Side-chain swaps in a nanobody against a Bacilli DUF1801 protein

A binder must repay the cost of stripping water from whatever surface it covers. On this target, a DUF1801 domain-containing protein from Bacilli, the site mixes helix, strand and loop, with oily and polar side chains close together. The binder is a nanobody (VHH). Every structure and every effect on binding described here is predicted by computer, and none is measured.

Target sequence: MENEEVIAFIDNLGADWQVQLAKQLREMVHRTIPSVEERIQYKKPHFLKNGHYAAVISPSKDAIAFMIMNASGD

Starting nanobody: QVQLVESGGGLVQPGGSLRLSCVDSRSITDNFLANWYRQAPGKERELVAALFRPSITFYADSVKGRFTISRDNAKNTVYLQMRDLKPEDTAVYYCNLIDVTTGRQSPWGQGTQVTVSS

Co-folded model of the target and the binder:
């Protein structure tokens, strides 16, 4: 589901490539994990399924780190 | 230690084509986010293309329609096919792999030089 705080965070990343990649990663999370919730925690987007952390997008100056929890089968 | 080796760069004329390769000593799976970056002298590094799984790609606006990112997991290789090259594409190109299960990035390789000059 959309979260205005997450959308705003991504739109305010410092470089256009960061904005575009983060948007694609956010869309991928929603397609892969149905009914995922999203929020900003620790100054970066977190994604939760049934109250458990499922993914995180961690932007930095020169990269975007991306982690999916329990991705061993996926 | 994991090391990425980029290759396939060279000197080409405007309008030419090159295919860059990035080989990782470990197996590459669908859990890796593959990226190509470039850095021209005196400029900041920029992301050129990214690939996660078969369906999720990103291209910088400056290369859309001209560059294609792909990979062959059986060969542990990520590719960047570049067509209709322009002088502004001149840069050292680096690949980067992120294991999405850990969030860890591969160490940077030496890169491969692409020079587009008339």
């Amino acid at each position: 589901m959309e979260n205005e705080e997450v959308i705003a965070f991504i739109d305010n990343l410092g470089a256009d490539w960061q904005v575009q990649l983060a948007k694609q990663l956010r869309e991928m999370v929603h397609r892969t994990i149905p009914s995922v919730e999203e929020r900003i925690q620790y100054k970066k987007p977190h994604f939760l399924k049934n109250g458990h952390y499922a993914a995180v997008i961690s932007p930095s100056k020169d990269a975007i780190a991306f982690m999916i929890m329990n991705a061993s089968g996926d | 230690q994991v090391q990425l080796v980029e290759s396939g760069g060279g000197l080409v004329q405007p309008g030419g084509s090159l295919r860059l390769s990035c080989v990782d000593s470990r197996s590459i799976t669908d859990n890796f986010l593959a990226n190509w970056y470039r850095q021209a002298p005196g400029k900041e590094r920029e992301l050129v293309a990214a690939l996660f799984r078969p369906s999720i790609t990103f291209y910088a606006d400056s290369v859309k329609g001209r560059f294609t990112i792909s990979r062959d997991n059986a060969k542990n290789t990520v590719y960047l096919q570049m067509r209709d090259l322009k002088p502004e594409d001149t840069a050292v190109y680096y690949c980067n792999l992120i294991d999405v299960t850990t969030g860890r990035q591969s160490p940077w390789g030496q890169g491969t030089q692409v020079t587009v000059s008339s």

Numbering is sequential along each chain and follows no antibody scheme. Target residues are labelled as such, and all others belong to the nanobody, whose binding loops are CDR1, CDR2 and CDR3. Each variant is built on and compared with the current lead, initially the starting design, for which the model finds no reliable placement.

T101→E, in CDR3, underperforms the starting design in silico. The swap replaces a small neutral side chain with a longer, negative one. Neither design docks convincingly, so contacts cannot explain the difference, and T101 stays.

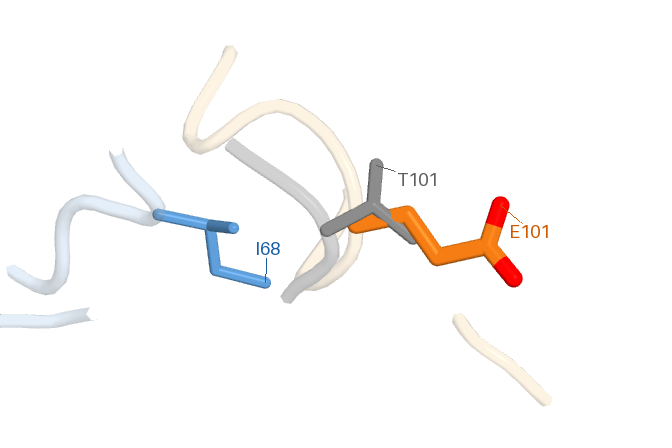
T101→E near target I68, with the old binder laid onto the new pose, the old side chain gray, the new one orange and target residues blue. The close-ups each come from a single predicted structure, whose polar contacts are dashed; the description keeps to bonds found in a majority of the models.

T57→L, in CDR2, is predicted to be helpful. The nanobody now takes a defined position, with L57 just grazing target Q24 on a helix. Leucine is longer and oilier than threonine and may suit that surface better, though so light a contact is only a partial explanation. This variant becomes the current lead.

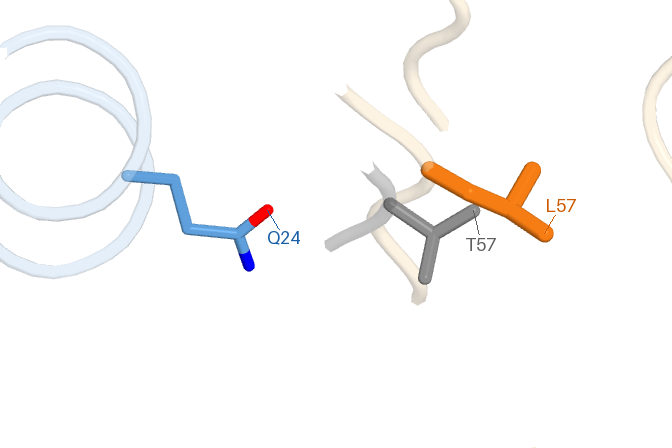
T57→L beside target Q24.

With P54→G in CDR2 and Q105→M in CDR3, the nanobody is far more likely to bind, by the model. Q105 only brushes target A63, whereas M105 packs against target W17 and A63, plausibly because its flexible, nonpolar chain fits an aromatic ring and a methyl group well. The pose shifts: framework R45 meets target W17, framework L47 meets target Q20, and L57 settles on target M28, while framework Y37 leaves target A63. Position 54 makes no lasting contact before or after, but glycine may relax the loop, so the credit cannot be divided. Both swaps carry forward.

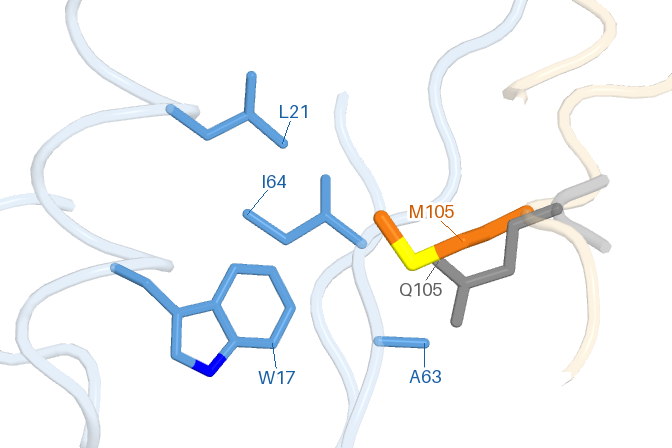
Q105→M among target W17, L21, A63 and I64, with the old binder laid onto the new pose.

F52→I in CDR2 with M105→L underperforms badly in silico. In the current lead, F52 lies against target M28 and I68, and M105 against target W17 and A63, but the variant has no dependable pose. Both replacements are still hydrophobic, which suggests that shape matters at one or both positions.

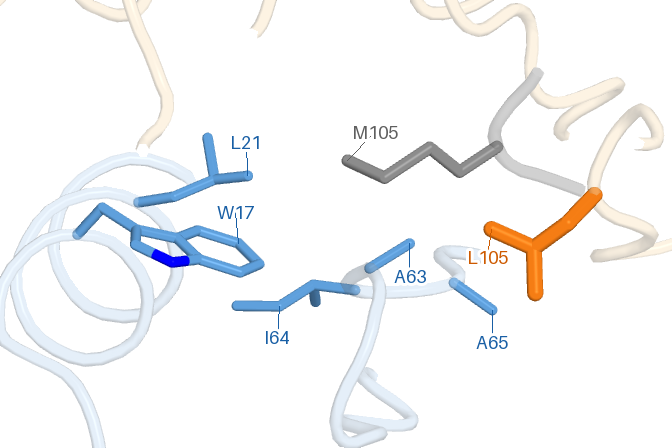
M105→L with target W17, L21, A63, I64 and A65.

Pairing L57→I with G103→R in CDR3 is predicted to be very harmful. Beforehand, L57 rests on target M28 and G103 forms a backbone-to-backbone hydrogen bond with target F66, a strand residue. Afterwards the model cannot place the nanobody with confidence. Arginine may crowd the close approach of the backbones, or isoleucine's earlier branch may fit the helix poorly.

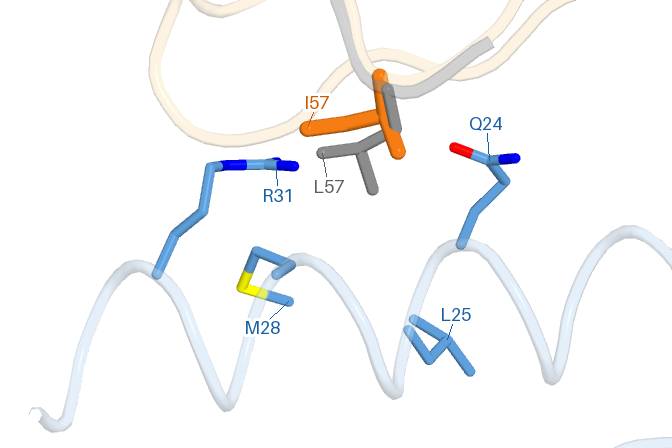
L57→I near target Q24, L25, M28 and R31, with the variant laid onto the earlier design's pose.

F52→Y with L57→T leaves the nanobody much less likely to bind, by the model. Y52 still covers target M28 and I68, and T57 still reaches target M28. Elsewhere, F58 in CDR2 comes off target Q20, L47 gains a backbone hydrogen bond to that residue, and framework E44 meets target D16. These contacts do not readily explain so large a loss, although bringing hydroxyl groups against nonpolar side chains may be costly.

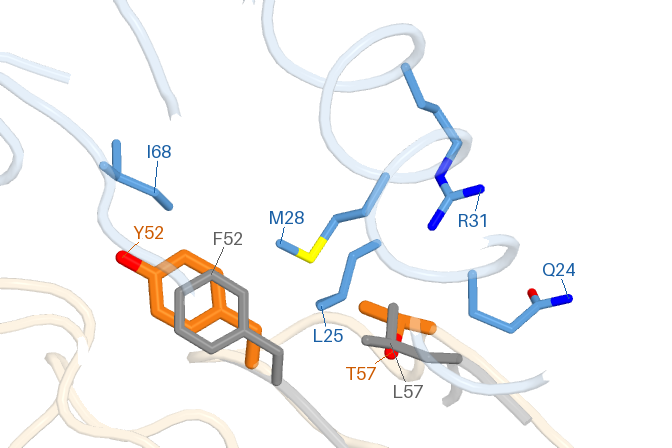
F52→Y and L57→T facing target Q24, L25, M28, R31 and I68.

The CDR1 swaps L33→E and N35→Q are together predicted to be severely harmful. L33 lightly touches target L25 and F66, and N35 skims target L21, while the variant lacks a trustworthy placement. Putting a carboxylate beside such oily residues is a likely cost, though the longer amide at 35 may contribute.

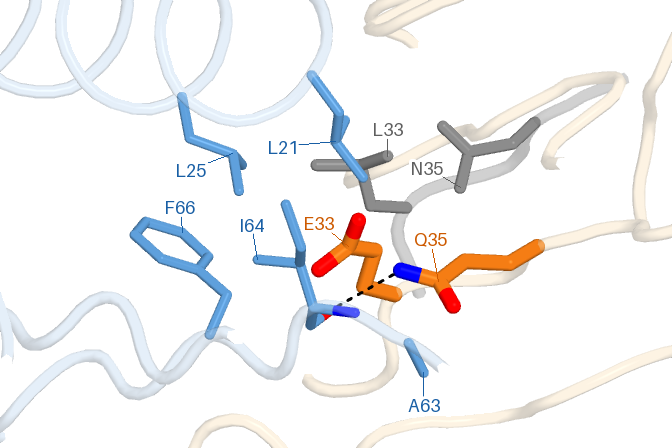
L33→E and N35→Q with target L21, L25, A63, I64 and F66.

N35→S with V100→I in CDR3 is predicted to be harmless but brings no gain. S35 gives up the faint contact with target L21, and F52 loses target I68. Like valine, I100 packs against target F66 and I68 and hydrogen-bonds to the latter, backbone to backbone. Both side chains are nonpolar and β-branched, a shape suited to extended backbone, which may explain the tolerance. Neither swap is kept.

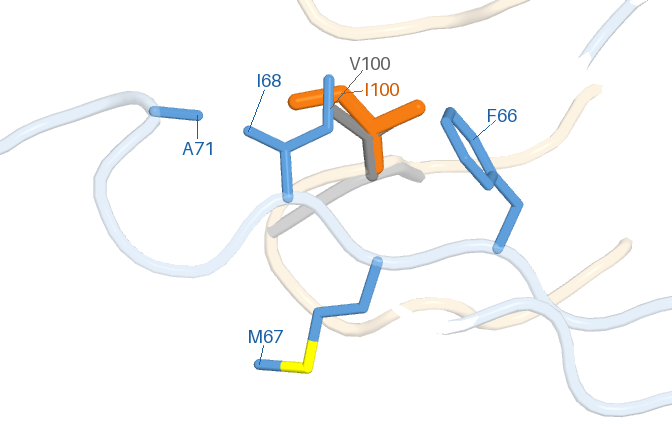
V100→I alongside target F66, M67, I68 and A71.

A variant with N31→V in CDR1 and L57→I underperforms by a wide margin in silico. V31 loses asparagine's slight touch on target A71, while I57 keeps target M28 and adds target Q24. The contacts leave the size of the drop unexplained.

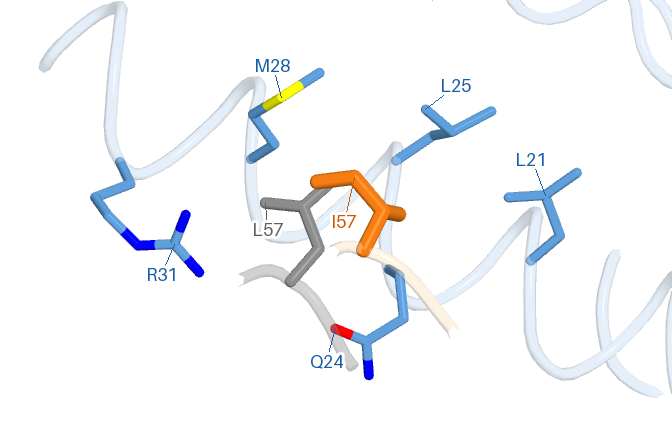
L57→I beside target L21, Q24, L25, M28 and R31.

G103→E alone makes binding less likely, by the model. Glutamate hydrogen-bonds to target S58 and lies against target A65 and M67, but glycine's backbone bond to target F66 is gone. L57 moves from target M28 to target L21 and L25, Y37 picks up target A63, and R45 and L47 lose target W17 and Q20, respectively. The new side-chain contacts apparently fail to repay the lost backbone pairing and the rearrangement.

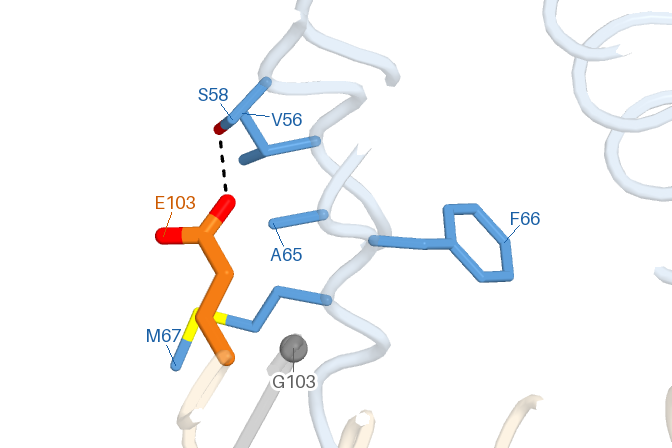
G103→E with target V56, S58, A65, F66 and M67.

F32→Y, in CDR1, performs about level with the current lead in silico. Neither ring holds a contact with the target, which probably explains why the hydroxyl matters little. M105 gains packing on target I64 without evident benefit, and F32 stays.

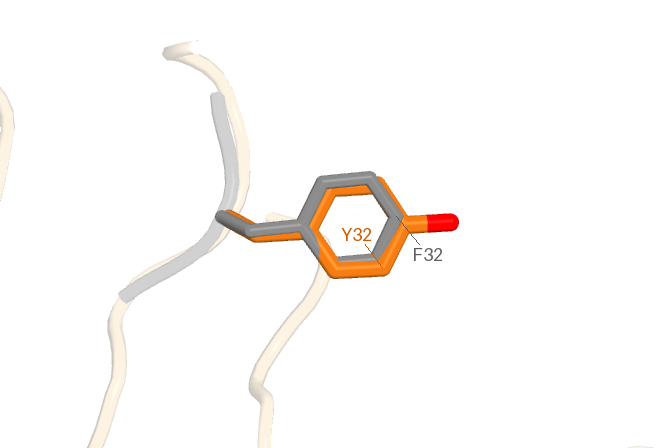
F32→Y, with no target residue close enough to be drawn.

Combining F58→N with G103→W is predicted to be highly harmful. F58 lies on target Q20 and Q24 in the current lead, and G103 pairs with the backbone of target F66. The variant has no convincing pose. Removing a broad ring from the helix, or forcing a bulky one against the strand, could each be responsible.

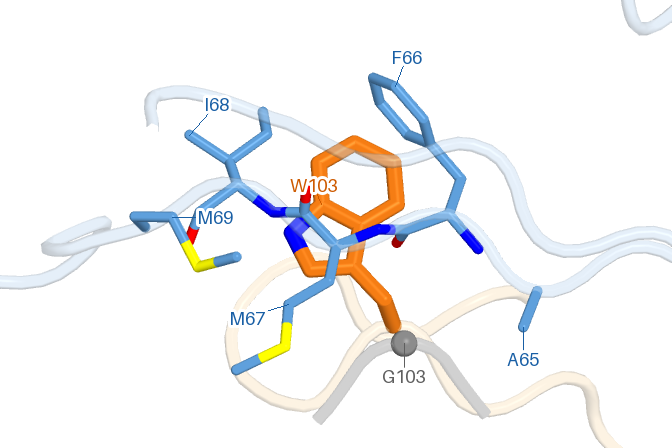
G103→W near target A65, F66, M67, I68 and M69, with the variant laid onto the earlier design's pose.

L57→T with V100→T underperforms in silico. T57 leaves target M28 and only grazes target R31, whereas T100 preserves valine's packing and its backbone bond to target I68. L33 gains target M28, E44 gains target D16, and L47 makes a backbone hydrogen bond to target Q20, which F58 loses. Lost helix packing or a hydroxyl against the oily strand may account for the decline.

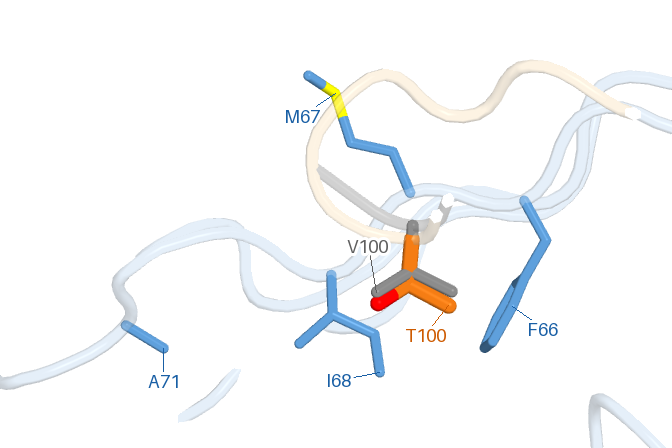
V100→T next to target F66, M67, I68 and A71.

D99→I, in CDR3, is predicted to be harmful. Either residue makes only glancing contact with target F66, so the cause may be indirect, perhaps a change in loop shape. The wider interface rearranges as it does with G103→E, including the move of L57 from target M28 to target L21 and L25.

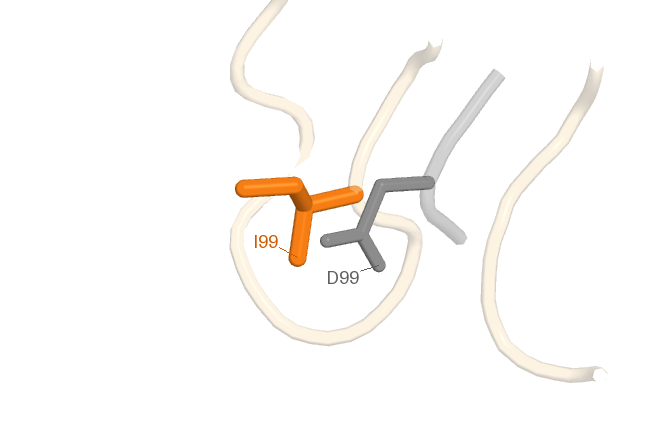
D99→I, with no target residue near enough to appear.

With L57→G and the CDR3 swap T102→R, the nanobody is far less likely to bind, by the model. Glycine has no side chain to lay on target M28, R102 loses threonine's light touch on target M67, and F58 comes off target Q20. Thinner coverage of the helix is a plausible cause, though the added charge cannot be excluded.

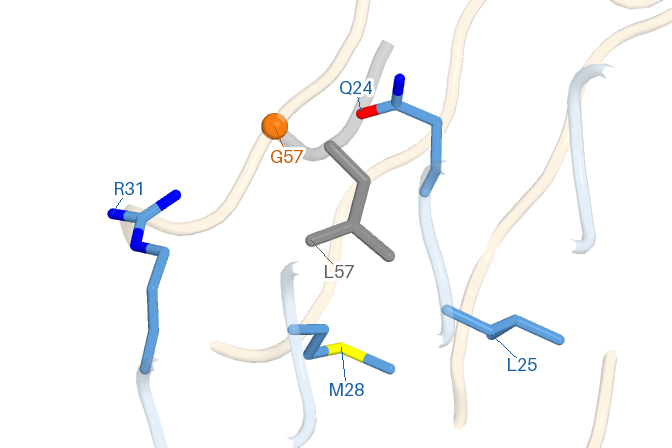
L57→G opposite target Q24, L25, M28 and R31.

R53→E in CDR2 with V100→D underperforms heavily in silico. R53 only skims target A71, while V100 both packs on the target strand and hydrogen-bonds to it. No reliable pose survives the swaps. Aspartate would be expensive to bury against target F66 and I68, but the charge reversal at 53 may also matter.

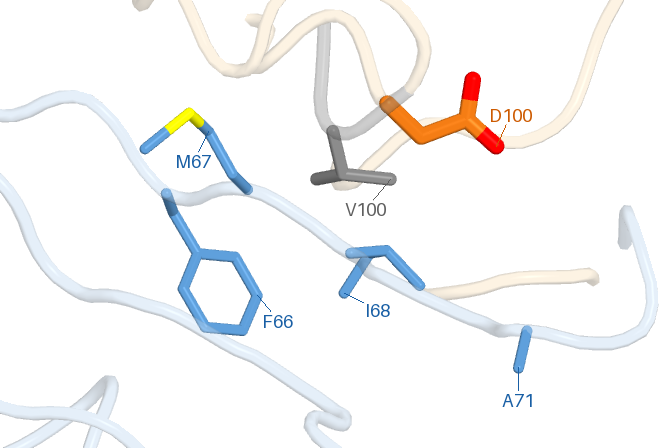
V100→D with target F66, M67, I68 and A71.

T101→V is predicted to be neutral. Valine replaces the hydroxyl with a methyl group and keeps the same marginal contact with target M67 and A71, so it probably buries little extra surface. The current lead is unchanged.

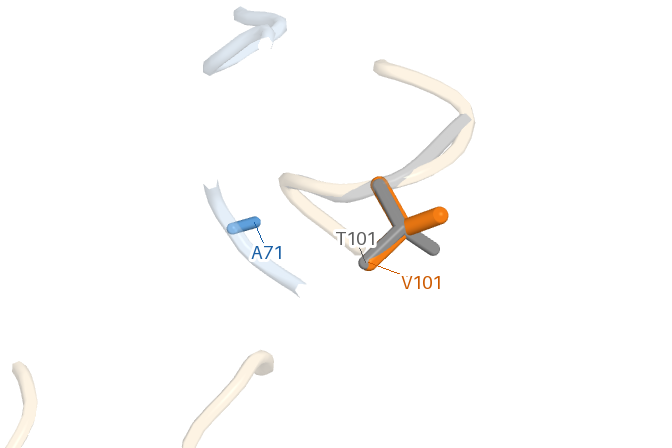
T101→V near target A71.

N31→W with T101→S outperforms the current lead in silico. W31 packs against target A71, which asparagine only brushes, and S101 adds a light touch on target I68 to those on target M67 and A71. L33 now presses on target L25, Y37 gains target A63, and F52 trades target I68 for target F66, while R45 and L47 lose target W17 and Q20, respectively. The large indole may cover the target loop better, and serine may give CDR3 room to settle, but neither is tested alone. Both swaps carry forward.

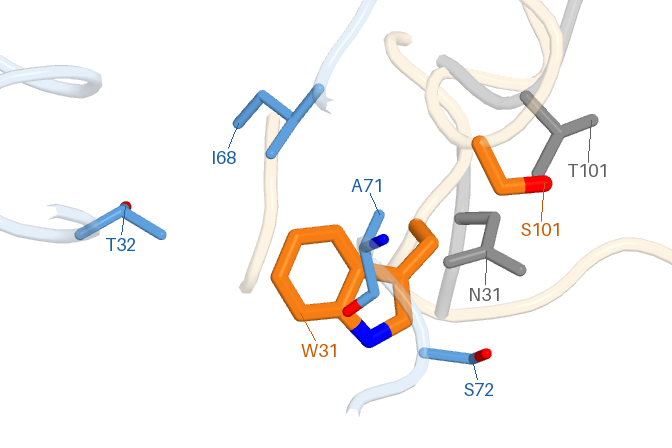
N31→W and T101→S with target T32, I68, A71 and S72.

Applied to this new lead, L57→T with V100→T is predicted to be very harmful. Here L57 rests on target L21 and Q24, and V100 packs on target F66, M67 and I68 while keeping its backbone bond. With the threonines, the model no longer settles on a pose. The same pair costs less on the earlier lead, suggesting that this arrangement depends more on one or both nonpolar side chains.

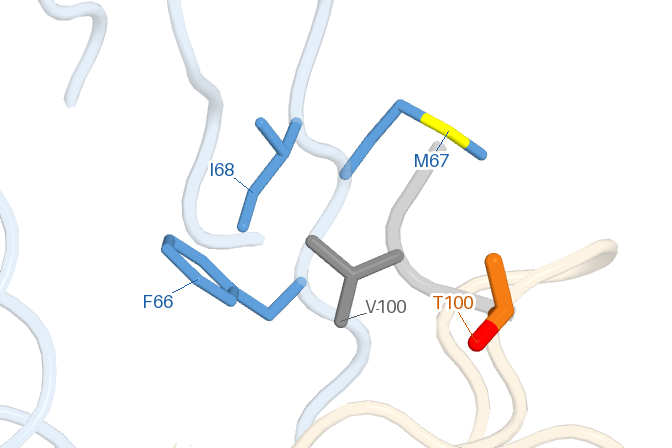
V100→T beside target F66, M67 and I68.

The best design overall carries N31→W, P54→G, T57→L, T101→S and Q105→M. By the model, it is far more likely to bind than the starting nanobody, and its interface is confidently predicted.

Final sequence: QVQLVESGGGLVQPGGSLRLSCVDSRSITDWFLANWYRQAPGKERELVAALFRGSILFYADSVKGRFTISRDNAKNTVYLQMRDLKPEDTAVYYCNLIDVSTGRMSPWGQGTQVTVSS

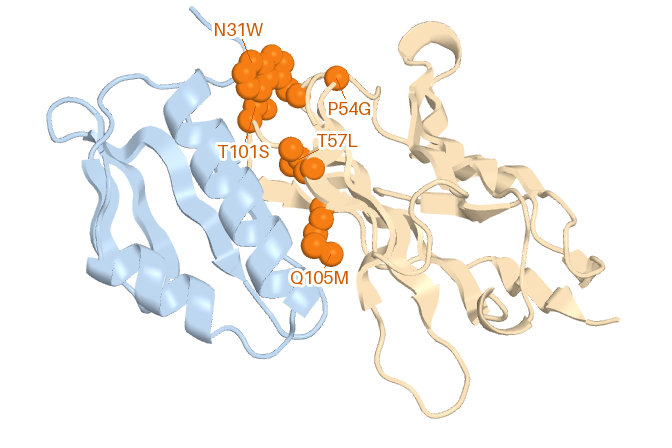
The whole final complex, with the target pale blue, the binder pale orange and side chains that differ from the start as orange spheres.

The predictions favor a binder that covers the target's helical surface with nonpolar side chains and pairs its backbone with the neighbouring strand. On the helix, L57 lies against target L21 and Q24, F58 against target W17 and Q20, and L47 against target W17 and L21. L33 and F52 bridge helix and strand, reaching target L25 and M28, respectively, and sharing target F66. Position 100 suits a nonpolar, β-branched residue, valine or apparently isoleucine, with its backbone bonded to target I68. Aromatic rings cover the target's loops: W31 on target A71, framework W108 on target D62 and A63, and Y37 between target A63 and W17.

The predictions also favor keeping G103 and D99, along with the pair G54 and M105, although none is among the final design's main contacts. Position 32 tolerates tyrosine, and position 101 accepts small neutral residues. Glutamate at 101 or 103 and isoleucine at 99 are disfavored on their own. The remaining cautions rest on paired swaps and are less certain: avoid charge at 33 or 100, threonine at 100, bulk at 103, and replacing F52, F58 or L57, even with a close chemical relative.